Student: The target is the arsenical resistance operon transcriptional repressor ArsD, from Bacillota.

Target sequence: MKIMEIYDPAMCCSSGVCGPGVDPELIRVSAVVHNLQKKQFQVSRYNLTSQPDAFVAGPLVGQLLAEKGPQVLPLIIVDGQVVKESAYPSNDEFVQWTGLTEEELVAKPRIRLECFAGEHRSGF

Starting minibinder: SRALRRIARAGGRGSPRFIRAYRVYIRLLEYATDFFRRQGDFRELRRWERRLDRALARAVLGQ

A model of the two together, with the target as the first chain:
């Protein structure tokens, strides 16, 4: 796999109004996508409410939306082929398409505190 | 929409590609409007309703 495209349904994360709680599936998918990008996979996500042009521009996605309607979202495309409709990929599906281990796929971002508080006090 | 303008320049507003893309655009506007209605986000609902109304008016006028 070289290129993955994820066409998200409408969501209100930018408005701060997202219902009663945090969606664990969206958190999982976002973490996986971040880890894939760190491994140099070309993974793009398109948000319907902020990027509607992405949904109408291409013949593949546009045709699916014309035929099946917005319930086809989320739509997952790998190397120009639709691999999943109406659901986000499972971790096993991400593993299958990427060849990463599950551990690599779900690894948490490492934030090194390379800022040593008062780091310029070495000039003292 | 930038995508719709690009398609119109390439093949014209009467082309099958433009007509299909415009219909998809209308469906997406309807979907987004309904989403914000269900969320109770009346500020966004009003914005998306205006977008939908403009797009429908242009479709009726053959624009």
């Amino acid at each position: 796999m070289k290129i993955m495209e994820i066409y998200d349904p409408a969501m209100c994360c930018s408005s701060g109004v997202c219902g009663p709680g945090v969606d664990p599936e969206l958190i999982r998918v976002s973490a996986v996508v971040h880890n894939l990008q760190k491994k140099q996979f070309q993974v793009s996500r398109y948000n319907l409410t902020s990027q509607p042009d992405a949904f109408v521009a291409g013949p593949l996605v546009g045709q699916l939306l014309a035929e099946k309607g917005p319930q086809v979202l989320p739509l997952i495309i790998v190397d120009g082929q639709v691999v999943k409709e109406s659901a986000y990929p499972s971790n096993d599906e991400f593993v299958q398409w990427t060849g990463l281990t599950e551990e690599e796929l779900v690894a948490k971002p490492r934030i090194r505190l390379e800022c040593f508080a008062g780091e310029h006090r070495s000039g003292f | 929409s930038r995508a719709l303008r690009r398609i119109a320049r390439a093949g014209g507003r009467g082309s099958p590609r433009f007509i299909r893309a415009y219909r998809v655009y209308i469906r997406l506007l309807e979907y987004a409007t309904d989403f914000f209605r269900r969320q109770g986000d009346f500020r966004e609902l009003r914005r998306w309703e205006r977008r939908l109304d403009r797009a429908l008016a242009r479709a009726v006028l053959g624009q």

Every structure and binding effect discussed here is computed, not measured.

Is binding to the target enhanced by the Q39D variant?

Tutor: No, predicted binding is essentially unaltered. Binder Q39 only grazes target C12, and D39 has no lasting contact. The binder shifts, gaining some contacts and losing those with target D53. The starting sequence remains the working design.

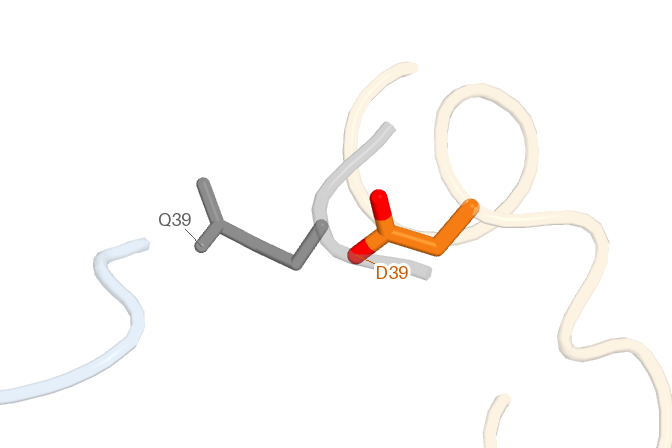
Q39D, with the old binder laid onto the new pose, the old side chain gray and the new orange; target residues, blue in close-ups, are too distant to appear. In every panel, a dashed line is a polar contact in that particular model; the text goes by what most predictions agree on, which may be fewer bonds.

Student: Claim: the R27D variant and the working design bind about equally. True or false?

Tutor: True, as modelled. Binder R27 hydrogen-bonds to the backbone of target L65 and A66, while D27 holds nothing steadily. Binder R20 now meets target A66, perhaps compensating. R27 stays.

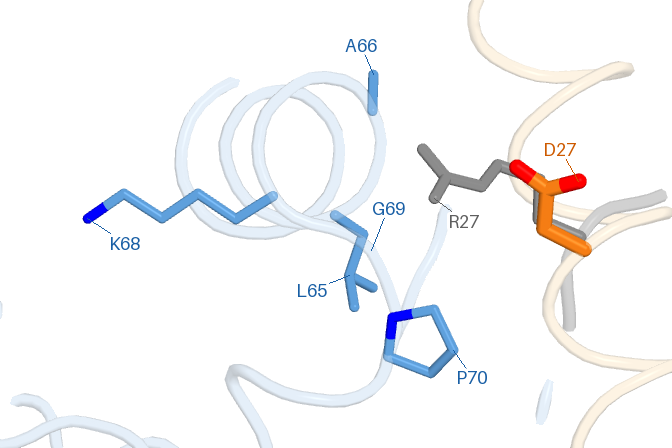
R27D beside target L65, A66 and G69.

Student: With Y31W, does the binder become less sticky?

Tutor: No, it is predicted to become stickier. Binder Y31 lies against target P9, A10, L48 and P70 and hydrogen-bonds to the A10 backbone. W31 gives up that bond and covers target L65, G69 and P70, where its larger ring may bury more nonpolar surface. The edit is kept.

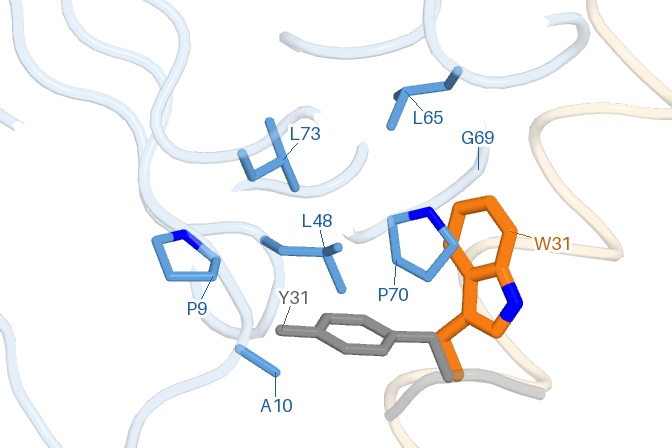
Y31W among target A10, L48, L65, G69 and P70.

Student: What would you anticipate from A3L, A21R and W31Y together?

Tutor: A large predicted decline, so the working design stands. Binder A3 and A21 both lie by target V56, and longer side chains might crowd it. However, the variant cannot be placed reliably, and no single edit can be blamed.

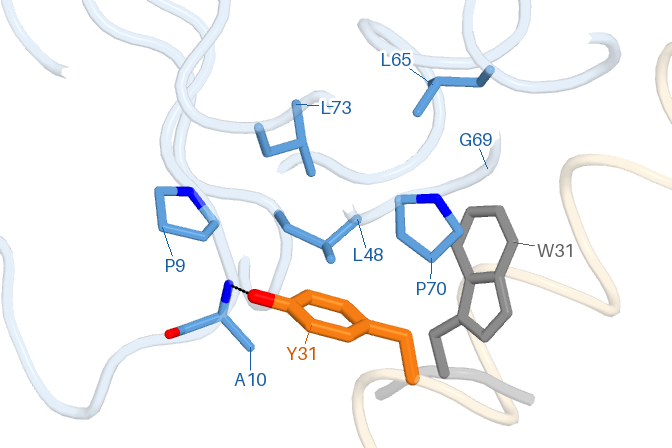
W31Y near target A10, L65 and P70.

Student: Would swapping the working design for the L28I variant improve our hit?

Tutor: Yes, a predicted improvement, and it carries forward. Both side chains rest on target L48 and F55, so the contacts leave the gain unexplained.

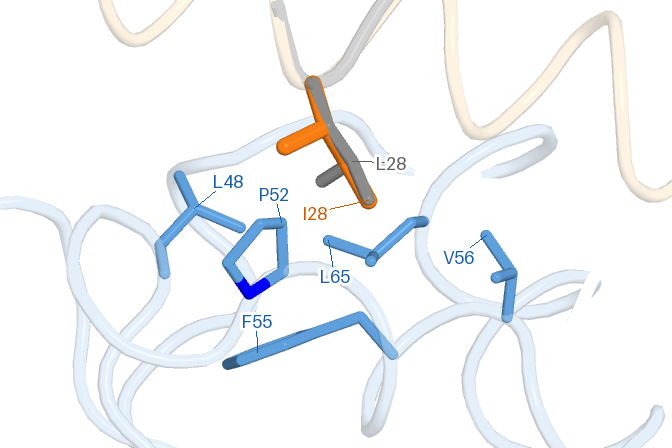
L28I beside target L48 and F55.

Student: Does Q39R with W48F compromise binding?

Tutor: No, computed binding improves, and both edits stay. Binder F48 keeps tryptophan's contact with target T49 and adds P52, whose ring suits an aromatic neighbour. Binder R39 just brushes target C12, where glutamine has no stable contact. The whole binder also shifts, and the credit cannot be divided.

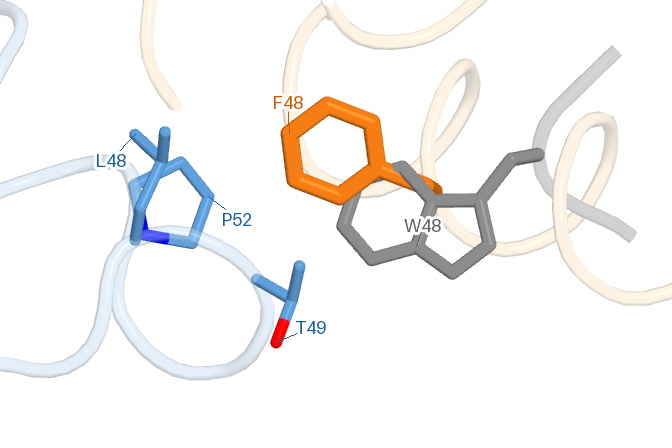
W48F with target L48, T49 and P52.

Student: Is binding enhanced by the variant with W31Y and L61I?

Tutor: Yes, enhanced in the prediction, and both are adopted. In the shifted pose, binder W31 already sits on target A10, L48, T49 and P70. Tyrosine keeps all but T49 and restores the hydrogen bond to the A10 backbone, which may explain the gain. Binder position 61 has no persistent contact either way, though its effect is not isolated.

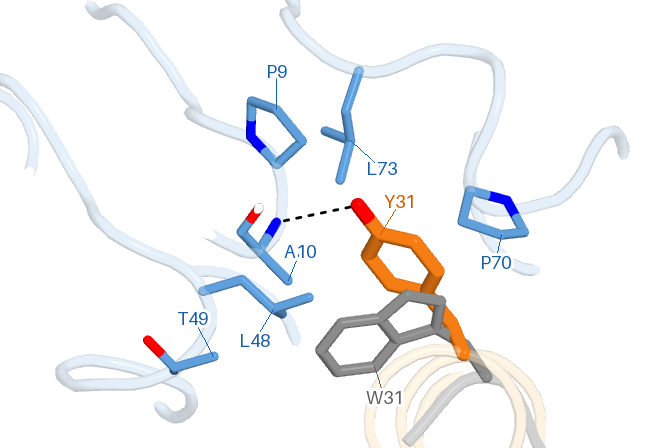
W31Y among target A10, L48, T49 and P70.

Student: Claim: a variant with I26L, I28L and A32M binds about as well as the working design. True or false?

Tutor: False; it is predicted to bind better and becomes the working design. Binder A32 has no stable partner, whereas M32 reaches target A10, L48 and T49, plausibly filling a gap with its flexible, nonpolar chain. Binder L28 keeps target L48 and L65 but loses F55, and position 26 stays off the interface. The gain belongs to the three edits jointly.

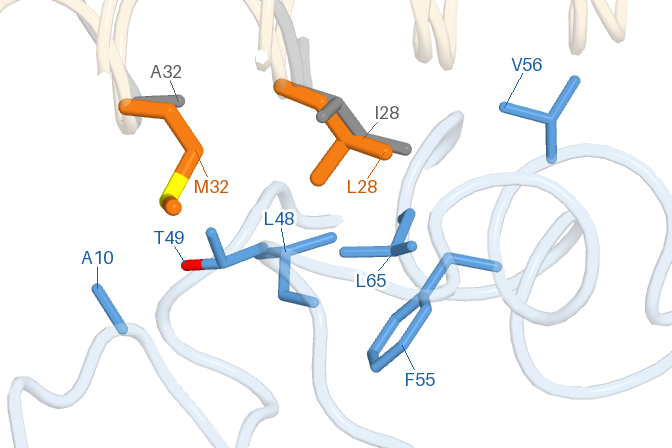
I28L and A32M beside target A10, L48, T49 and L65.

Student: With Y31P and M32F, does the binder become less sticky?

Tutor: Yes, far less sticky by prediction, so neither is kept. Binder P31 retains only target P70, losing L48 and both the packing and hydrogen bond at A10. Proline may also distort the binder's second helix. Binder F32 keeps target A10 and L48 but loses T49.

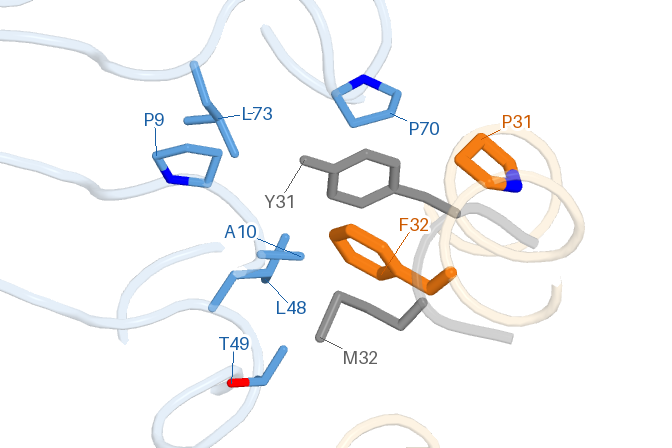
Y31P and M32F near target A10, L48, T49 and P70.

Student: What outcome would you anticipate for A55S?

Tutor: A decline in modelled binding, so alanine stays. Serine keeps the contacts with target P52, D53 and V56 and even adds hydrogen bonds to D53. Those may not repay the cost of stripping water from a hydroxyl in a partly nonpolar spot.

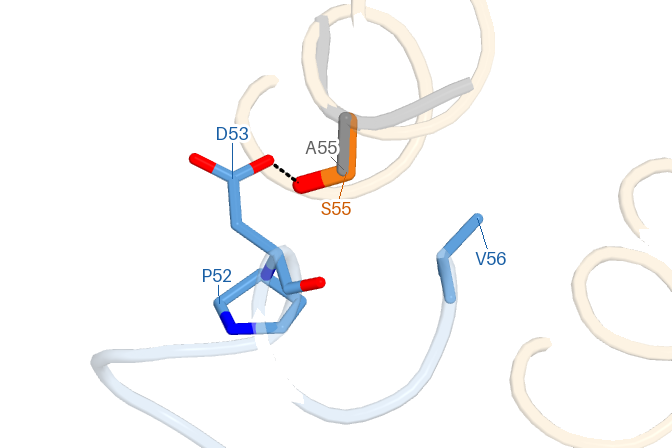
A55S against target P52, D53 and V56.

Student: Would moving to the variant with R23L and L52D improve our hit?

Tutor: No, it is a large predicted setback and is dropped. In the working design, binder R23 leans on target A66, and binder L52 skims target P52 and V56. Aspartate could put a charge in greasy surroundings or destabilize the third helix, but without a dependable pose for the variant, that is conjecture.

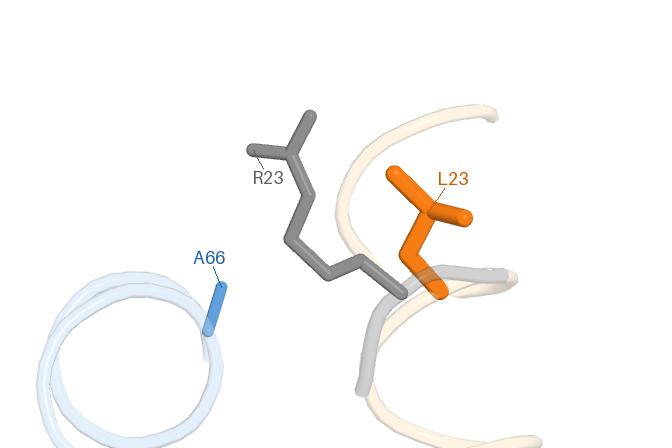
R23L beside target A66.

Student: Do R27Y and R51H compromise binding?

Tutor: Yes, they compromise predicted binding, and both arginines stay. Binder Y27 still lies on target A66 and G69 and adds P70, but loses the backbone hydrogen bonds to L65 and A66. Binder H51 keeps target P52 but loses S50 and the bond to the T49 backbone. Arginine's reach may help, although the neutral R27D result suggests that position 27's bonds are not always needed.

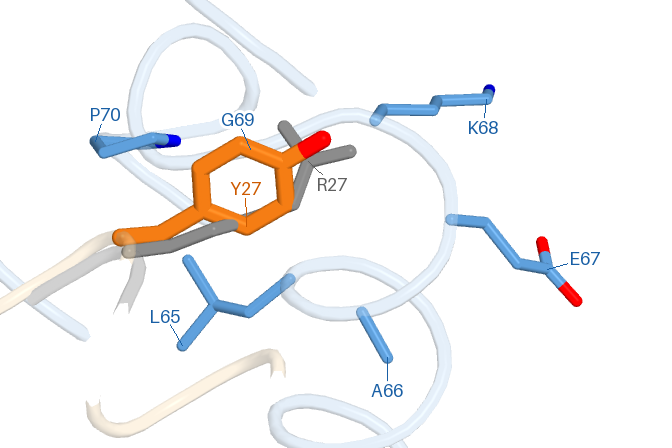
R27Y near target L65, A66, G69 and P70.

Student: Is binding enhanced by R39Q?

Tutor: No, it is predicted to be greatly diminished, so R39 remains. Either side chain only grazes target C12, so direct contact does not explain the drop. Elsewhere, binder R23 and R27 stop packing against target A66, and binder V24 leaves target G62. The arginine may act through its charge or by influencing how the binder sits.

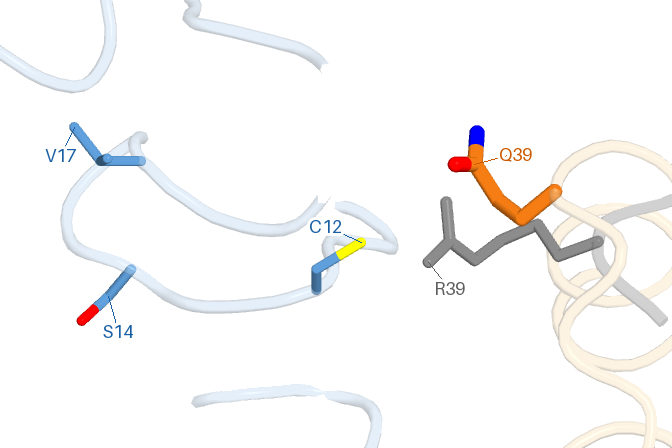
R39Q with target C12, S14 and V17.

Student: Claim: the variant with L28I, F35Y and A55K binds about as well as the working design. True or false?

Tutor: False; it is expected to bind far worse and is discarded. No trustworthy pose emerges. Lysine may not fit where binder A55 meets target P52, D53 and V56, and tyrosine adds a hydroxyl where binder F35 meets target A10 and M11. L28I helps in an earlier background, making it a less obvious suspect.

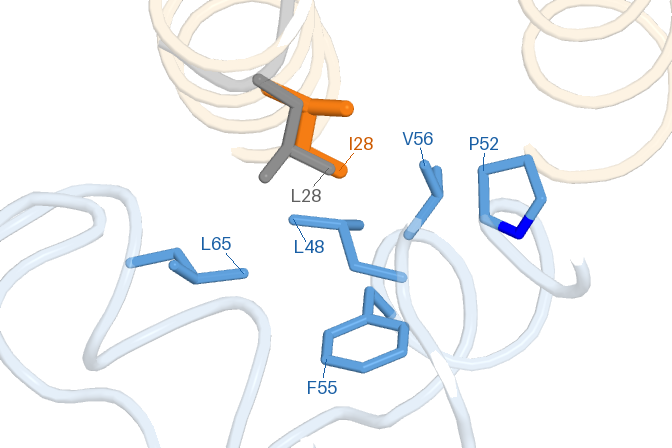
L28I among target L48, F55 and L65.

Student: With A59S, does the binder become less sticky?

Tutor: Yes, much less sticky in the model, so A59 is retained. The alanine lightly touches target V56 and A57, while serine makes no lasting contact. That seems too little to explain the loss. Serine's weaker preference for helices might contribute, as might the second helix losing some contacts with target G62, L65 and A66.

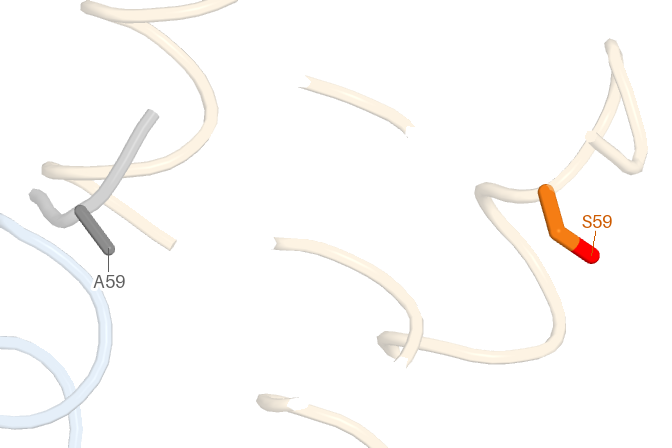
A59S, with the old binder laid onto the new pose and no target residue near enough to draw.

Student: What would you anticipate from A21V?

Tutor: A predicted decline, so the working design is unchanged. Both side chains just brush target V56, but binder F48 loses target P52 and binder R51 loses target S50. Branched valine may disturb how the helices sit together.

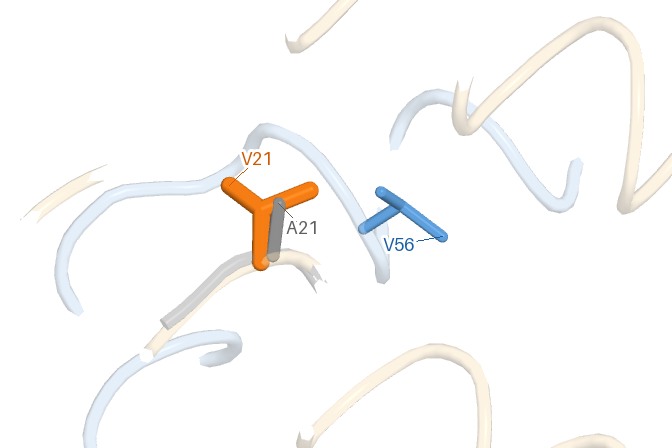
A21V beside target V56.

Student: Which design is best overall, and what does this target want?

Tutor: The best carries I26L, A32M, Q39R, W48F and L61I, and is predicted to bind far better than the start.

Final sequence: SRALRRIARAGGRGSPRFIRAYRVYLRLLEYMTDFFRRRGDFRELRRFERRLDRALARAVIGQ

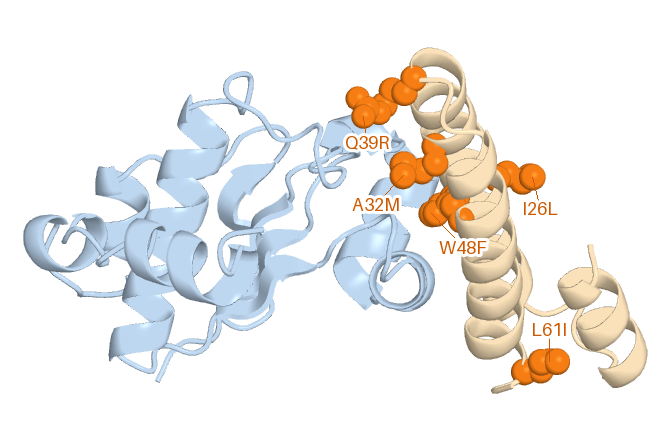
The final complex, with the target pale blue, the binder pale orange and side chains that differ from the start as orange spheres.

The predictions favor a largely nonpolar face on the binder's second helix. V24 and L28 together cover target L48, V56, G62, L65 and A66, while Y31, M32 and F35 gather around target A10. Position 31 suits an aromatic ring, with the choice of tyrosine or tryptophan apparently depending on the pose. On the third helix, aromatic F48 and small A55 meet target P52.

Binder arginines border this patch: R27 and R51 bond to the target backbone, and R58 forms a salt bridge with target D53. R39 is strongly favored over glutamine despite scant contact.

The predictions also favor keeping alanine at binder positions 21, 55 and 59, avoiding valine at the first and serine at the others. Proline at 31, aspartate at 52 and lysine at 55 look risky too, though each appears only alongside other edits.